The target is a bacterial protein of the SRPBCC family, and the sequence used here may be just one domain of it. The binding site spans neighboring helices, the loop that follows one of them, and nearby strands.

Target sequence: MTITVSEEINAPREHIWNIITDIDSWADTISGIVSIEVIDRPDTGLVGMKWREKRVLFGKEAVETMWISAAEPNSWYETTAENHGAVYSTRVSLDDSNHKVILTMSFSATPTTLISKIMSLMSFMFNGTLRKMLQNDLADIRKIAEIR

The binder is an antibody Fv, whose VH and VL chains start as: VH: QVQLQQSDAELVKPGASVKISCKASGYTFTYYNMHWAKQKPEQGLEWIGYIIPSYGETKYNEKFKGKATLTADKSSSTAYMQLNSLTSEDSAVYFCKRRKFGHWGQGTTLTVSS VL: DIQMTQSPASLSVSVGETVTITCRASENINNRLAWYQQKQGKSPQLLVYAAKILADGVPSRFSGSGSGTQYSLKINSLQSEDFGSYYCQHDDPTALTFGGGTRLEIK

Predicted complex (target, then binder):
Amino acid sequence: MTITVSEEINAPREHIWNIITDIDSWADTISGIVSIEVIDRPDTGLVGMKWREKRVLFGKEAVETMWISAAEPNSWYETTAENHGAVYSTRVSLDDSNHKVILTMSFSATPTTLISKIMSLMSFMFNGTLRKMLQNDLADIRKIAEIR
Amino acid sequence: QVQLQQSDAELVKPGASVKISCKASGYTFTYYNMHWAKQKPEQGLEWIGYIIPSYGETKYNEKFKGKATLTADKSSSTAYMQLNSLTSEDSAVYFCKRRKFGHWGQGTTLTVSS
Amino acid sequence: DIQMTQSPASLSVSVGETVTITCRASENINNRLAWYQQKQGKSPQLLVYAAKILADGVPSRFSGSGSGTQYSLKINSLQSEDFGSYYCQHDDPTALTFGGGTRLEIK
């Protein structure tokens, strides 16, 4: 299962990169995030940054532990979470197009158990909500990036 | 525990300026924008603007451009709002507020009187 | 530029009654709405965030509801300590927009 959303942002690539990698400030930037608790910080770079992220999903607070599993500075990073017998991955990437920067989020879930594999076949019932959440996150990032 | 401590009430004459402070504690000051709001007696809340403490950049409600100037001091975790050319219309309680959620200063009452 | 229209502006009710306060946004705000209670001379206190989530320590007689452009705060079995002013607020990263407020008076 993969959900991809994109937003065209009229701001410098490096500025957008600083916003989307400033995990400590995400609760201020992204309206859908209630709070961020940083658990681990790498000595250098982004890979290994780990946090708990609280959101409101389906009318309830939900907490998920995430980390950056791979990154290419000023280009992309990948976050990983493991929960409920599945591995969740989000690729966050920047691309140039027609003098603008395209911010793309690509969310995927890979089941690791038989039960989670059965649940993933029913996931289309949740895709609209997840897509809307990701679209709203990108809209918040765009608003901040184009004002600063 | 998040706390926003504002400076004491002010009584000033028309035409003067005042600077209200908001000292933050219990969180990292640079991770959240600091917002300010005005409340006149028996009236609602008006948003004034915010400052980004990391960069000193500001955004203002158009109504308050030229009236209010927002600054921040990262080393003391303190945000400031200066109000210039005061008139009786500026008499109000002023609050600082952080997003996410319920984190307000206690309010600073400004009275402009001749 | 989002407008928040709150009603009623004032309301006089007795202890034990049920009260509903409404807030209408000029456009879809995607449940990015908070409710605050303000006692005279005090700062606002959070009751509800994300339209429906009750803040810690808030009595269960308070509840938030709504979606899109229409939102409500409901107070069941009103208590004497519930008098004061109530505000809705649109929560956006680039601006805060408040409703006009509701003054709740106990008969």

Numbering runs sequentially along each chain and follows no antibody scheme. All structures and changes in binding described here come from computer prediction, with nothing measured in the lab.

In the starting model, VH meets the target from D24 to I33. VL covers target S31, the strand residues V34, V56 and E61, and the helix from D140 to I147.

VH Y31, in CDR-H1, rests against target D24. What does VH Y31N do, trading the ring for a small amide?

The calculation finds little difference, and the starting design stays. The asparagine still lies against target D24, while VL R32 comes near the similarly charged target K143. The contact with D24 apparently does not require a ring.

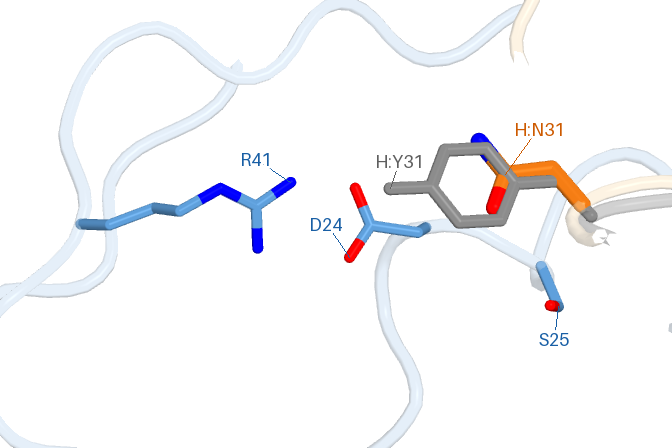
VH Y31N, with the old side chain in gray, the new one in orange, and target D24, S25 and R41 in blue. The close-ups each come from a single predicted structure, whose polar contacts are dashed; the discussion ignores those that don't recur across predictions.

VH Y50, in CDR-H2, only grazes target I147. How does the design fare with VH Y50K?

The predicted loss is large, and the change is dropped. The model can no longer place the antibody reliably, so there are no new contacts to interpret. The tyrosine may support the antibody's own loops in a way that a flexible, charged lysine cannot.

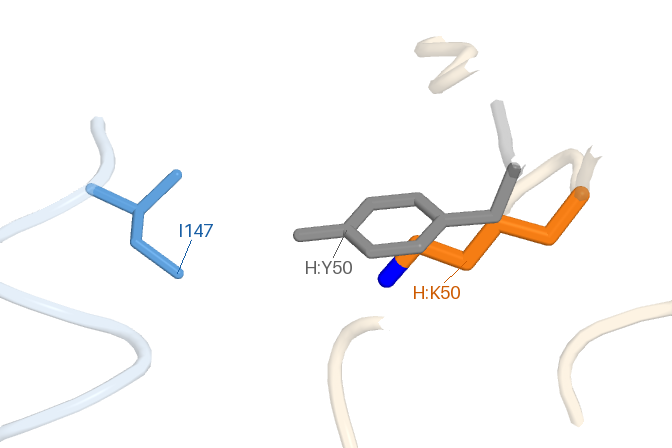
VH Y50K, shown with target I147.

VL D91, in CDR-L3, makes only glancing contact with target S31. What follows from VL D91F, which replaces an acid with a hydrophobic ring?

It is disfavored by the calculation and is not kept. The phenylalanine settles against target S31, and VH Y31, Y32 and Y55 find new partners in target V38, I36 and D22, respectively. However, VH R99 loses its hydrogen bonds to target S31 and the D28 backbone, and VH Y32 leaves D28. The added bulk probably shifts the antibody away from contacts worth more than those it gains.

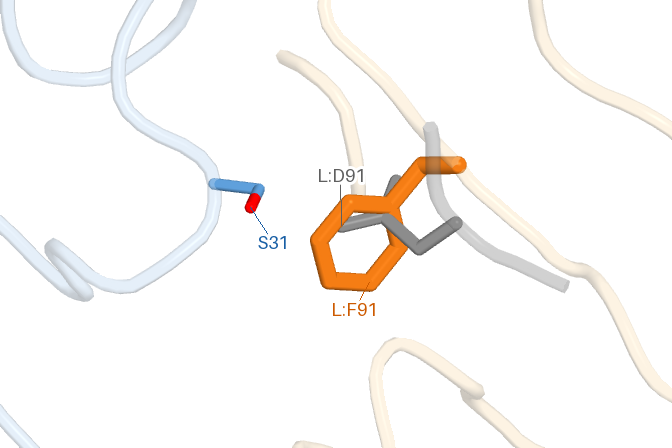
VL D91F, shown with target S31.

VH R99, in CDR-H3, hydrogen-bonds to target S31 and the backbone of target D28. What is the effect of VH R99Y?

It is predicted to weaken binding greatly, so the arginine stays. No dependable complex emerges. A likely reason is that arginine offers flexible reach and positive charge beside the acidic target D28, and a rigid, neutral tyrosine offers neither.

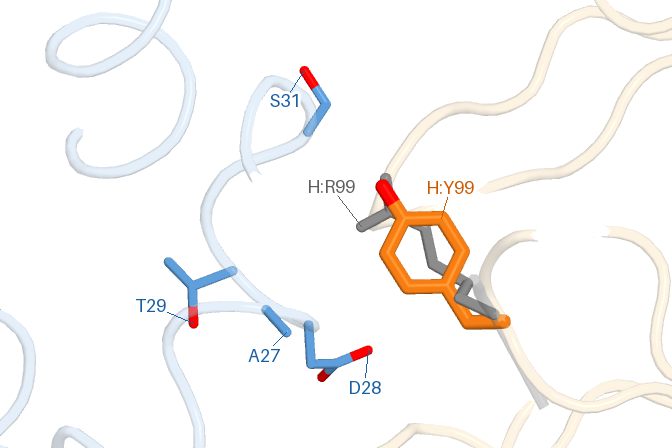
VH R99Y, with target A27, D28, T29 and S31.

VL I53, in CDR-L2, lies against target V56 and E61. What happens with VL I53R, which puts a positive side chain near that glutamate?

This is computed to be highly unfavorable and is discarded. The binding arrangement becomes uncertain. Arginine could in principle pair with target E61, but it may cover V56 poorly, and target K60 nearby could repel it.

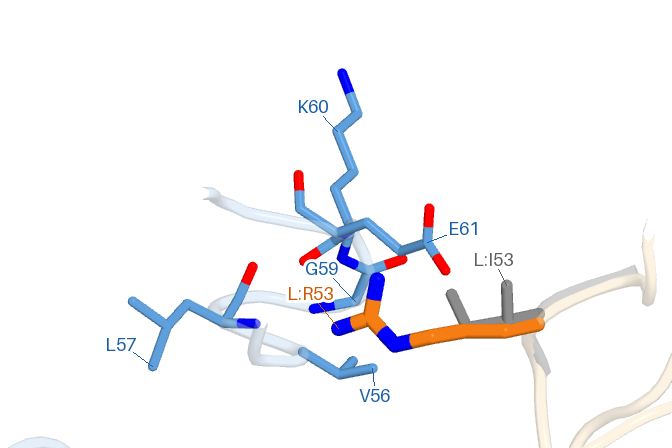
VL I53R laid onto the earlier design's pose, with target V56, L57, G59, K60 and E61.

VH Y31 still rests on target D24. How does VH Y31D, placing one acid next to another, compare with the starting design?

It brings a predicted gain and becomes the best design so far. The aspartate keeps the contact with target D24 despite their like charges, and adds a backbone hydrogen bond to target S25. A small adjustment of the loop may outweigh the repulsion, though the contacts do not explain why the similarly sized asparagine fails to do the same.

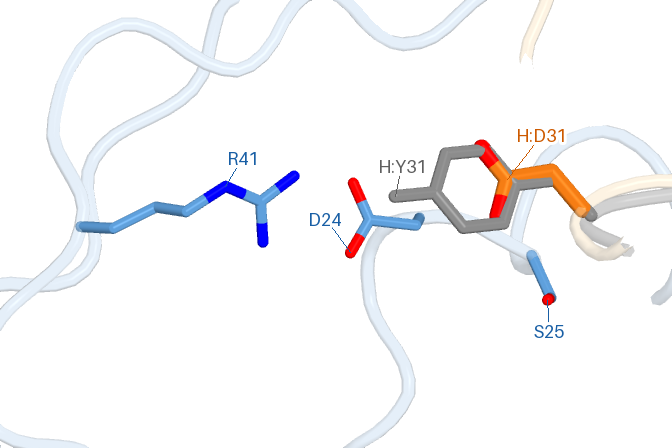
VH Y31D, with target D24, S25 and R41.

VH I52, in CDR-H2, has no consistent contact with the target. What comes of adding VH I52F?

The calculation favors it, and it is carried forward with VH Y31D. The ring reaches target R148, which also gains a hydrogen bond from VH N33. Aromatic rings sit well against the flat, charged end of arginine, so the larger side chain plausibly fills a gap at the interface.

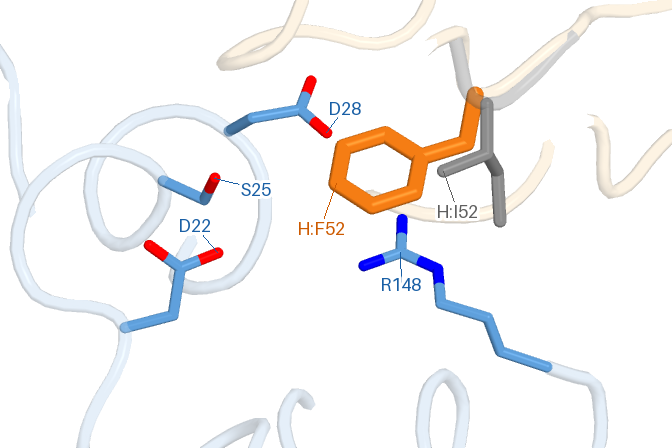
VH I52F, with target D22, S25, D28 and R148.

VH N33, in CDR-H1, touches target D28, makes a backbone hydrogen bond to it, and bonds to target R148. VL P93, in CDR-L3, sits against target T29, D140 and I144. What does VH N33S + VL P93L do?

The pair is predicted to strengthen binding, and both changes join the best design so far. The serine keeps the backbone bond and exchanges the bond to target R148 for one to D28. The leucine retains the proline's contacts and extends to target S31. Target D28 also gains packing from VH F52 and R99, and a salt bridge with the latter.

In return, VH Y32 leaves target D28, and the hydrogen bonds from VH D31 to target S25 and from VH R99 to target S31 disappear. A closer fit around D28 and fuller packing by the leucine could both contribute, but this step cannot separate them.

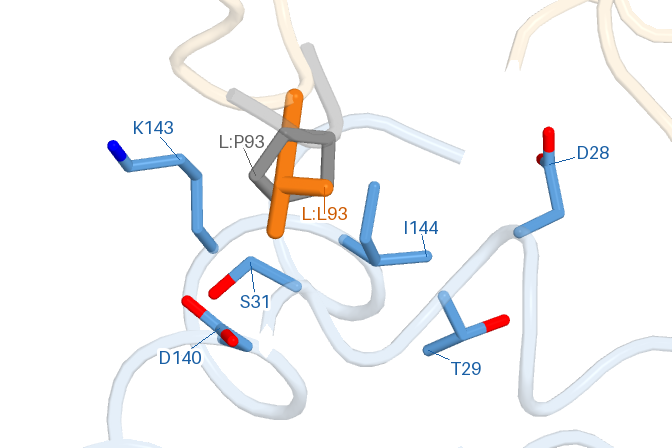
VL P93L, with target D28, T29, S31, D140, K143 and I144.

Next along CDR-L3, VL T94 leans on target K143. What is the result of VL T94N, one small polar residue for another?

The result is a large predicted loss, and the threonine is retained. The asparagine touches target I147 instead. Across the interface, VH F52 and Y55 leave target R148 and VH D31 leaves target D24, while VH picks up contacts with target D22, S25 and V34. Such distant effects suggest that the branched threonine helps set the angle of the whole antibody.

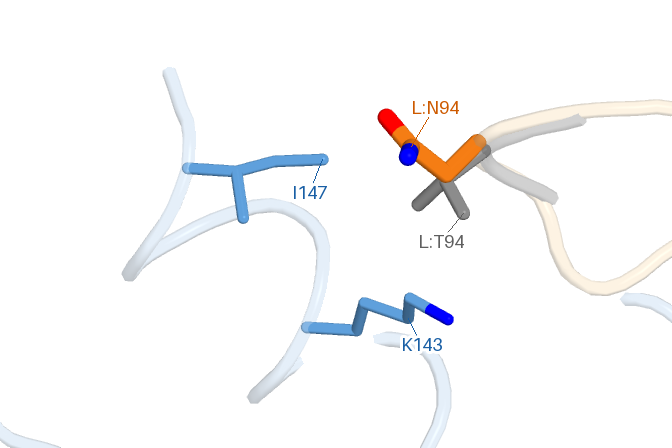
VL T94N, with target K143 and I147.

In CDR-H1, VH D31 touches target D24 and VH Y32 touches target A27. How does VH D31S + Y32L fare?

It is computed to be roughly neutral and is not adopted. The serine contacts target D24 without the charge conflict, and the leucine spans target A27 and D28. VH F52 and K100 add contacts, but VL R32 loses its salt bridge to target D140. These effects may cancel, or both positions may simply be tolerant.

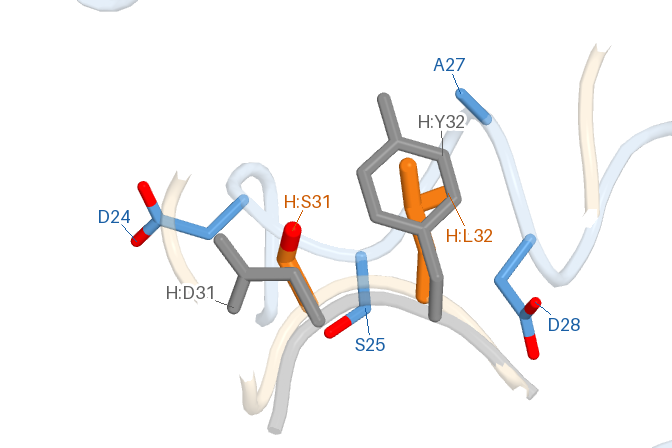
VH D31S + Y32L, with target D24, S25, A27 and D28.

The framework residue VL Y49 lies on target V34 and E61 and hydrogen-bonds to E61. VL L93 contacts target T29, S31, D140 and I144. What happens with VL Y49E + L93S?

The calculation strongly disfavors the pair, and neither change is kept. The glutamate loses the tyrosine's contacts and brings negative charge close to target E61. The serine hydrogen-bonds to target D140 but gives up T29, S31 and I144, and VH F101 comes away from target V34. Repulsion and lost packing are both plausible causes, in unknown proportion.

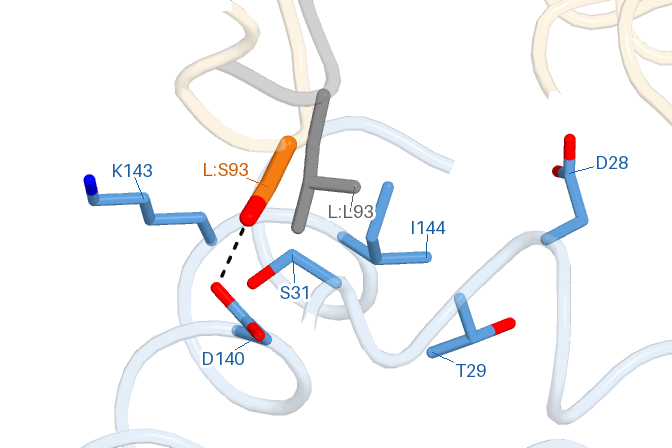
VL L93S, with target D28, T29, S31, D140, K143 and I144.

VH D31 sits by target D24, while VH K100, in CDR-H3, hydrogen-bonds to the backbone of target A27, I30 and I33. What is the effect of VH D31R + K100F?

Binding is predicted to weaken sharply, and the pair is set aside. The model gives no trustworthy placement. Lysine suits the backbone carbonyls exposed where a helix ends, and phenylalanine cannot donate hydrogen bonds to them. That makes VH K100F the natural suspect, although the arginine may also contribute.

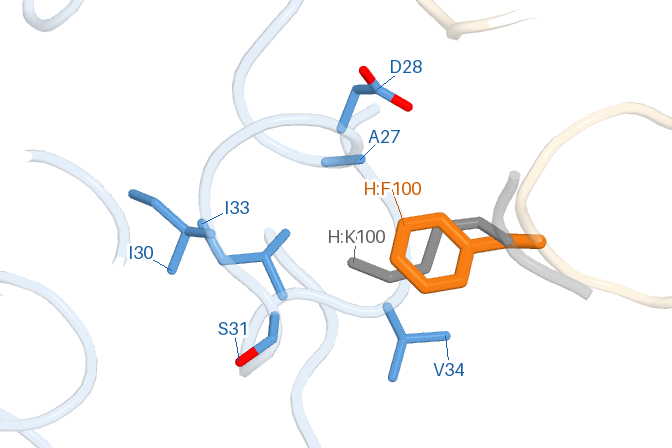
VH K100F, with target A27, D28, I30, S31, I33 and V34.

VH D31 remains against the like-charged target D24. What does VH D31V do on its own?

Predicted binding is essentially unchanged, so the aspartate stays. The valine touches target D24 and S25, while VH F101 loses contact with target V34. In this design, VH position 31 seems not to depend on a negative charge.

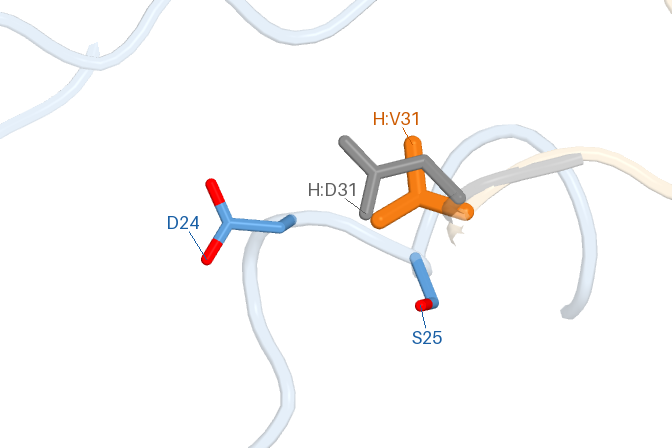
VH D31V, with target D24 and S25.

VH Y55, in CDR-H2, rests on target H15 and R148, and VL A50, in CDR-L2, on target V56. How does VH Y55F + VL A50H compare with the best design so far?

It is computed to be unfavorable and is left behind. The histidine keeps target V56 and adds a hydrogen bond to the backbone of target S31, but the phenylalanine loses target H15 and only brushes D22 and R148. The tyrosine's hydroxyl may help seat its ring, or histidine may crowd a space suited to alanine.

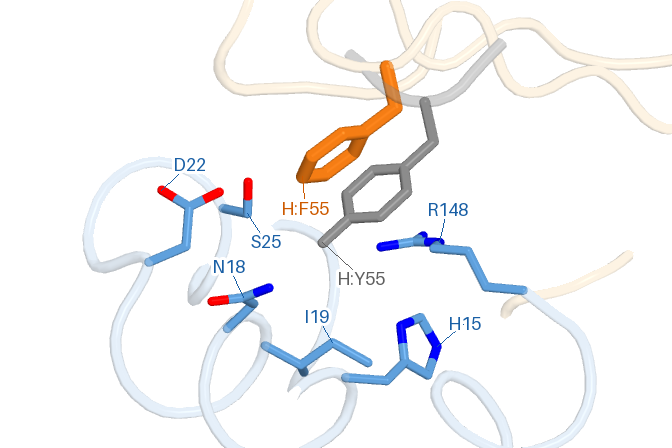
VH Y55F, with target H15, N18, I19, D22, S25 and R148.

VH F52 lies against target D28 and R148, and VL I53 against target V56, K60 and E61. What follows from VH F52D + VL I53F?

A large predicted loss follows, and neither change is adopted. The aspartate forms a salt bridge with target R148 but leaves D28, and the new phenylalanine adds target G59 to the isoleucine's contacts. Other contacts appear, including a salt bridge from VL D92 to target K143, yet VH Y55 loses target R148 and VL A50 loses target V56. Either change may disturb its neighbors' packing by more than the new charge pairs repay.

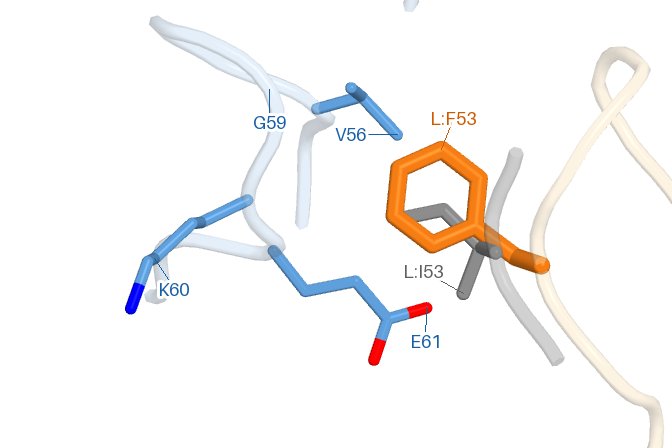
VL I53F, with target V56, G59, K60 and E61.

The best design overall carries VH Y31D + N33S + I52F and VL P93L. It shows a large predicted gain over the start, and its interface is modelled with confidence.

Its sequences are: VH: QVQLQQSDAELVKPGASVKISCKASGYTFTDYSMHWAKQKPEQGLEWIGYIFPSYGETKYNEKFKGKATLTADKSSSTAYMQLNSLTSEDSAVYFCKRRKFGHWGQGTTLTVSS VL: DIQMTQSPASLSVSVGETVTITCRASENINNRLAWYQQKQGKSPQLLVYAAKILADGVPSRFSGSGSGTQYSLKINSLQSEDFGSYYCQHDDLTALTFGGGTRLEIK

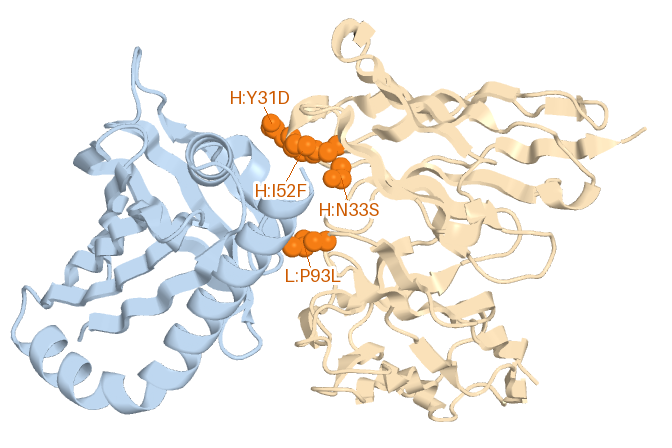
The whole final complex, with the target in pale blue, the binder in pale orange, and side chains that differ from the start as orange spheres.

Against this target, the predictions favor a polar center with close packing around it. At the center, VH R99 supplies positive charge and VH S33 a small hydrogen-bonding group for target D28, while VH K100 bonds to the target backbone at the end of that helix. On one side, the aromatic VH F52 and Y55 lie against target R148, which also pairs with VH E57. Over the target's strands, the favored set is an aromatic VL Y49, a small VL A50 and an aliphatic VL I53. Along target D140 to I144, it is a hydrophobic VL L93 and a branched VL T94, with VL R32 pairing with D140. VH position 31 is more forgiving, accepting aspartate or valine about equally.

Single changes argue against lysine at VH 50, tyrosine at VH 99, arginine at VL 53, phenylalanine at VL 91 and asparagine at VL 94. Paired changes, which say less about any one position, caution against removing the amine of VH K100 or replacing the rings at VH 52 and VL 49 with acids. Throughout, the predictions tend to favor added contacts only when the existing hold on target D28 and R148 is preserved.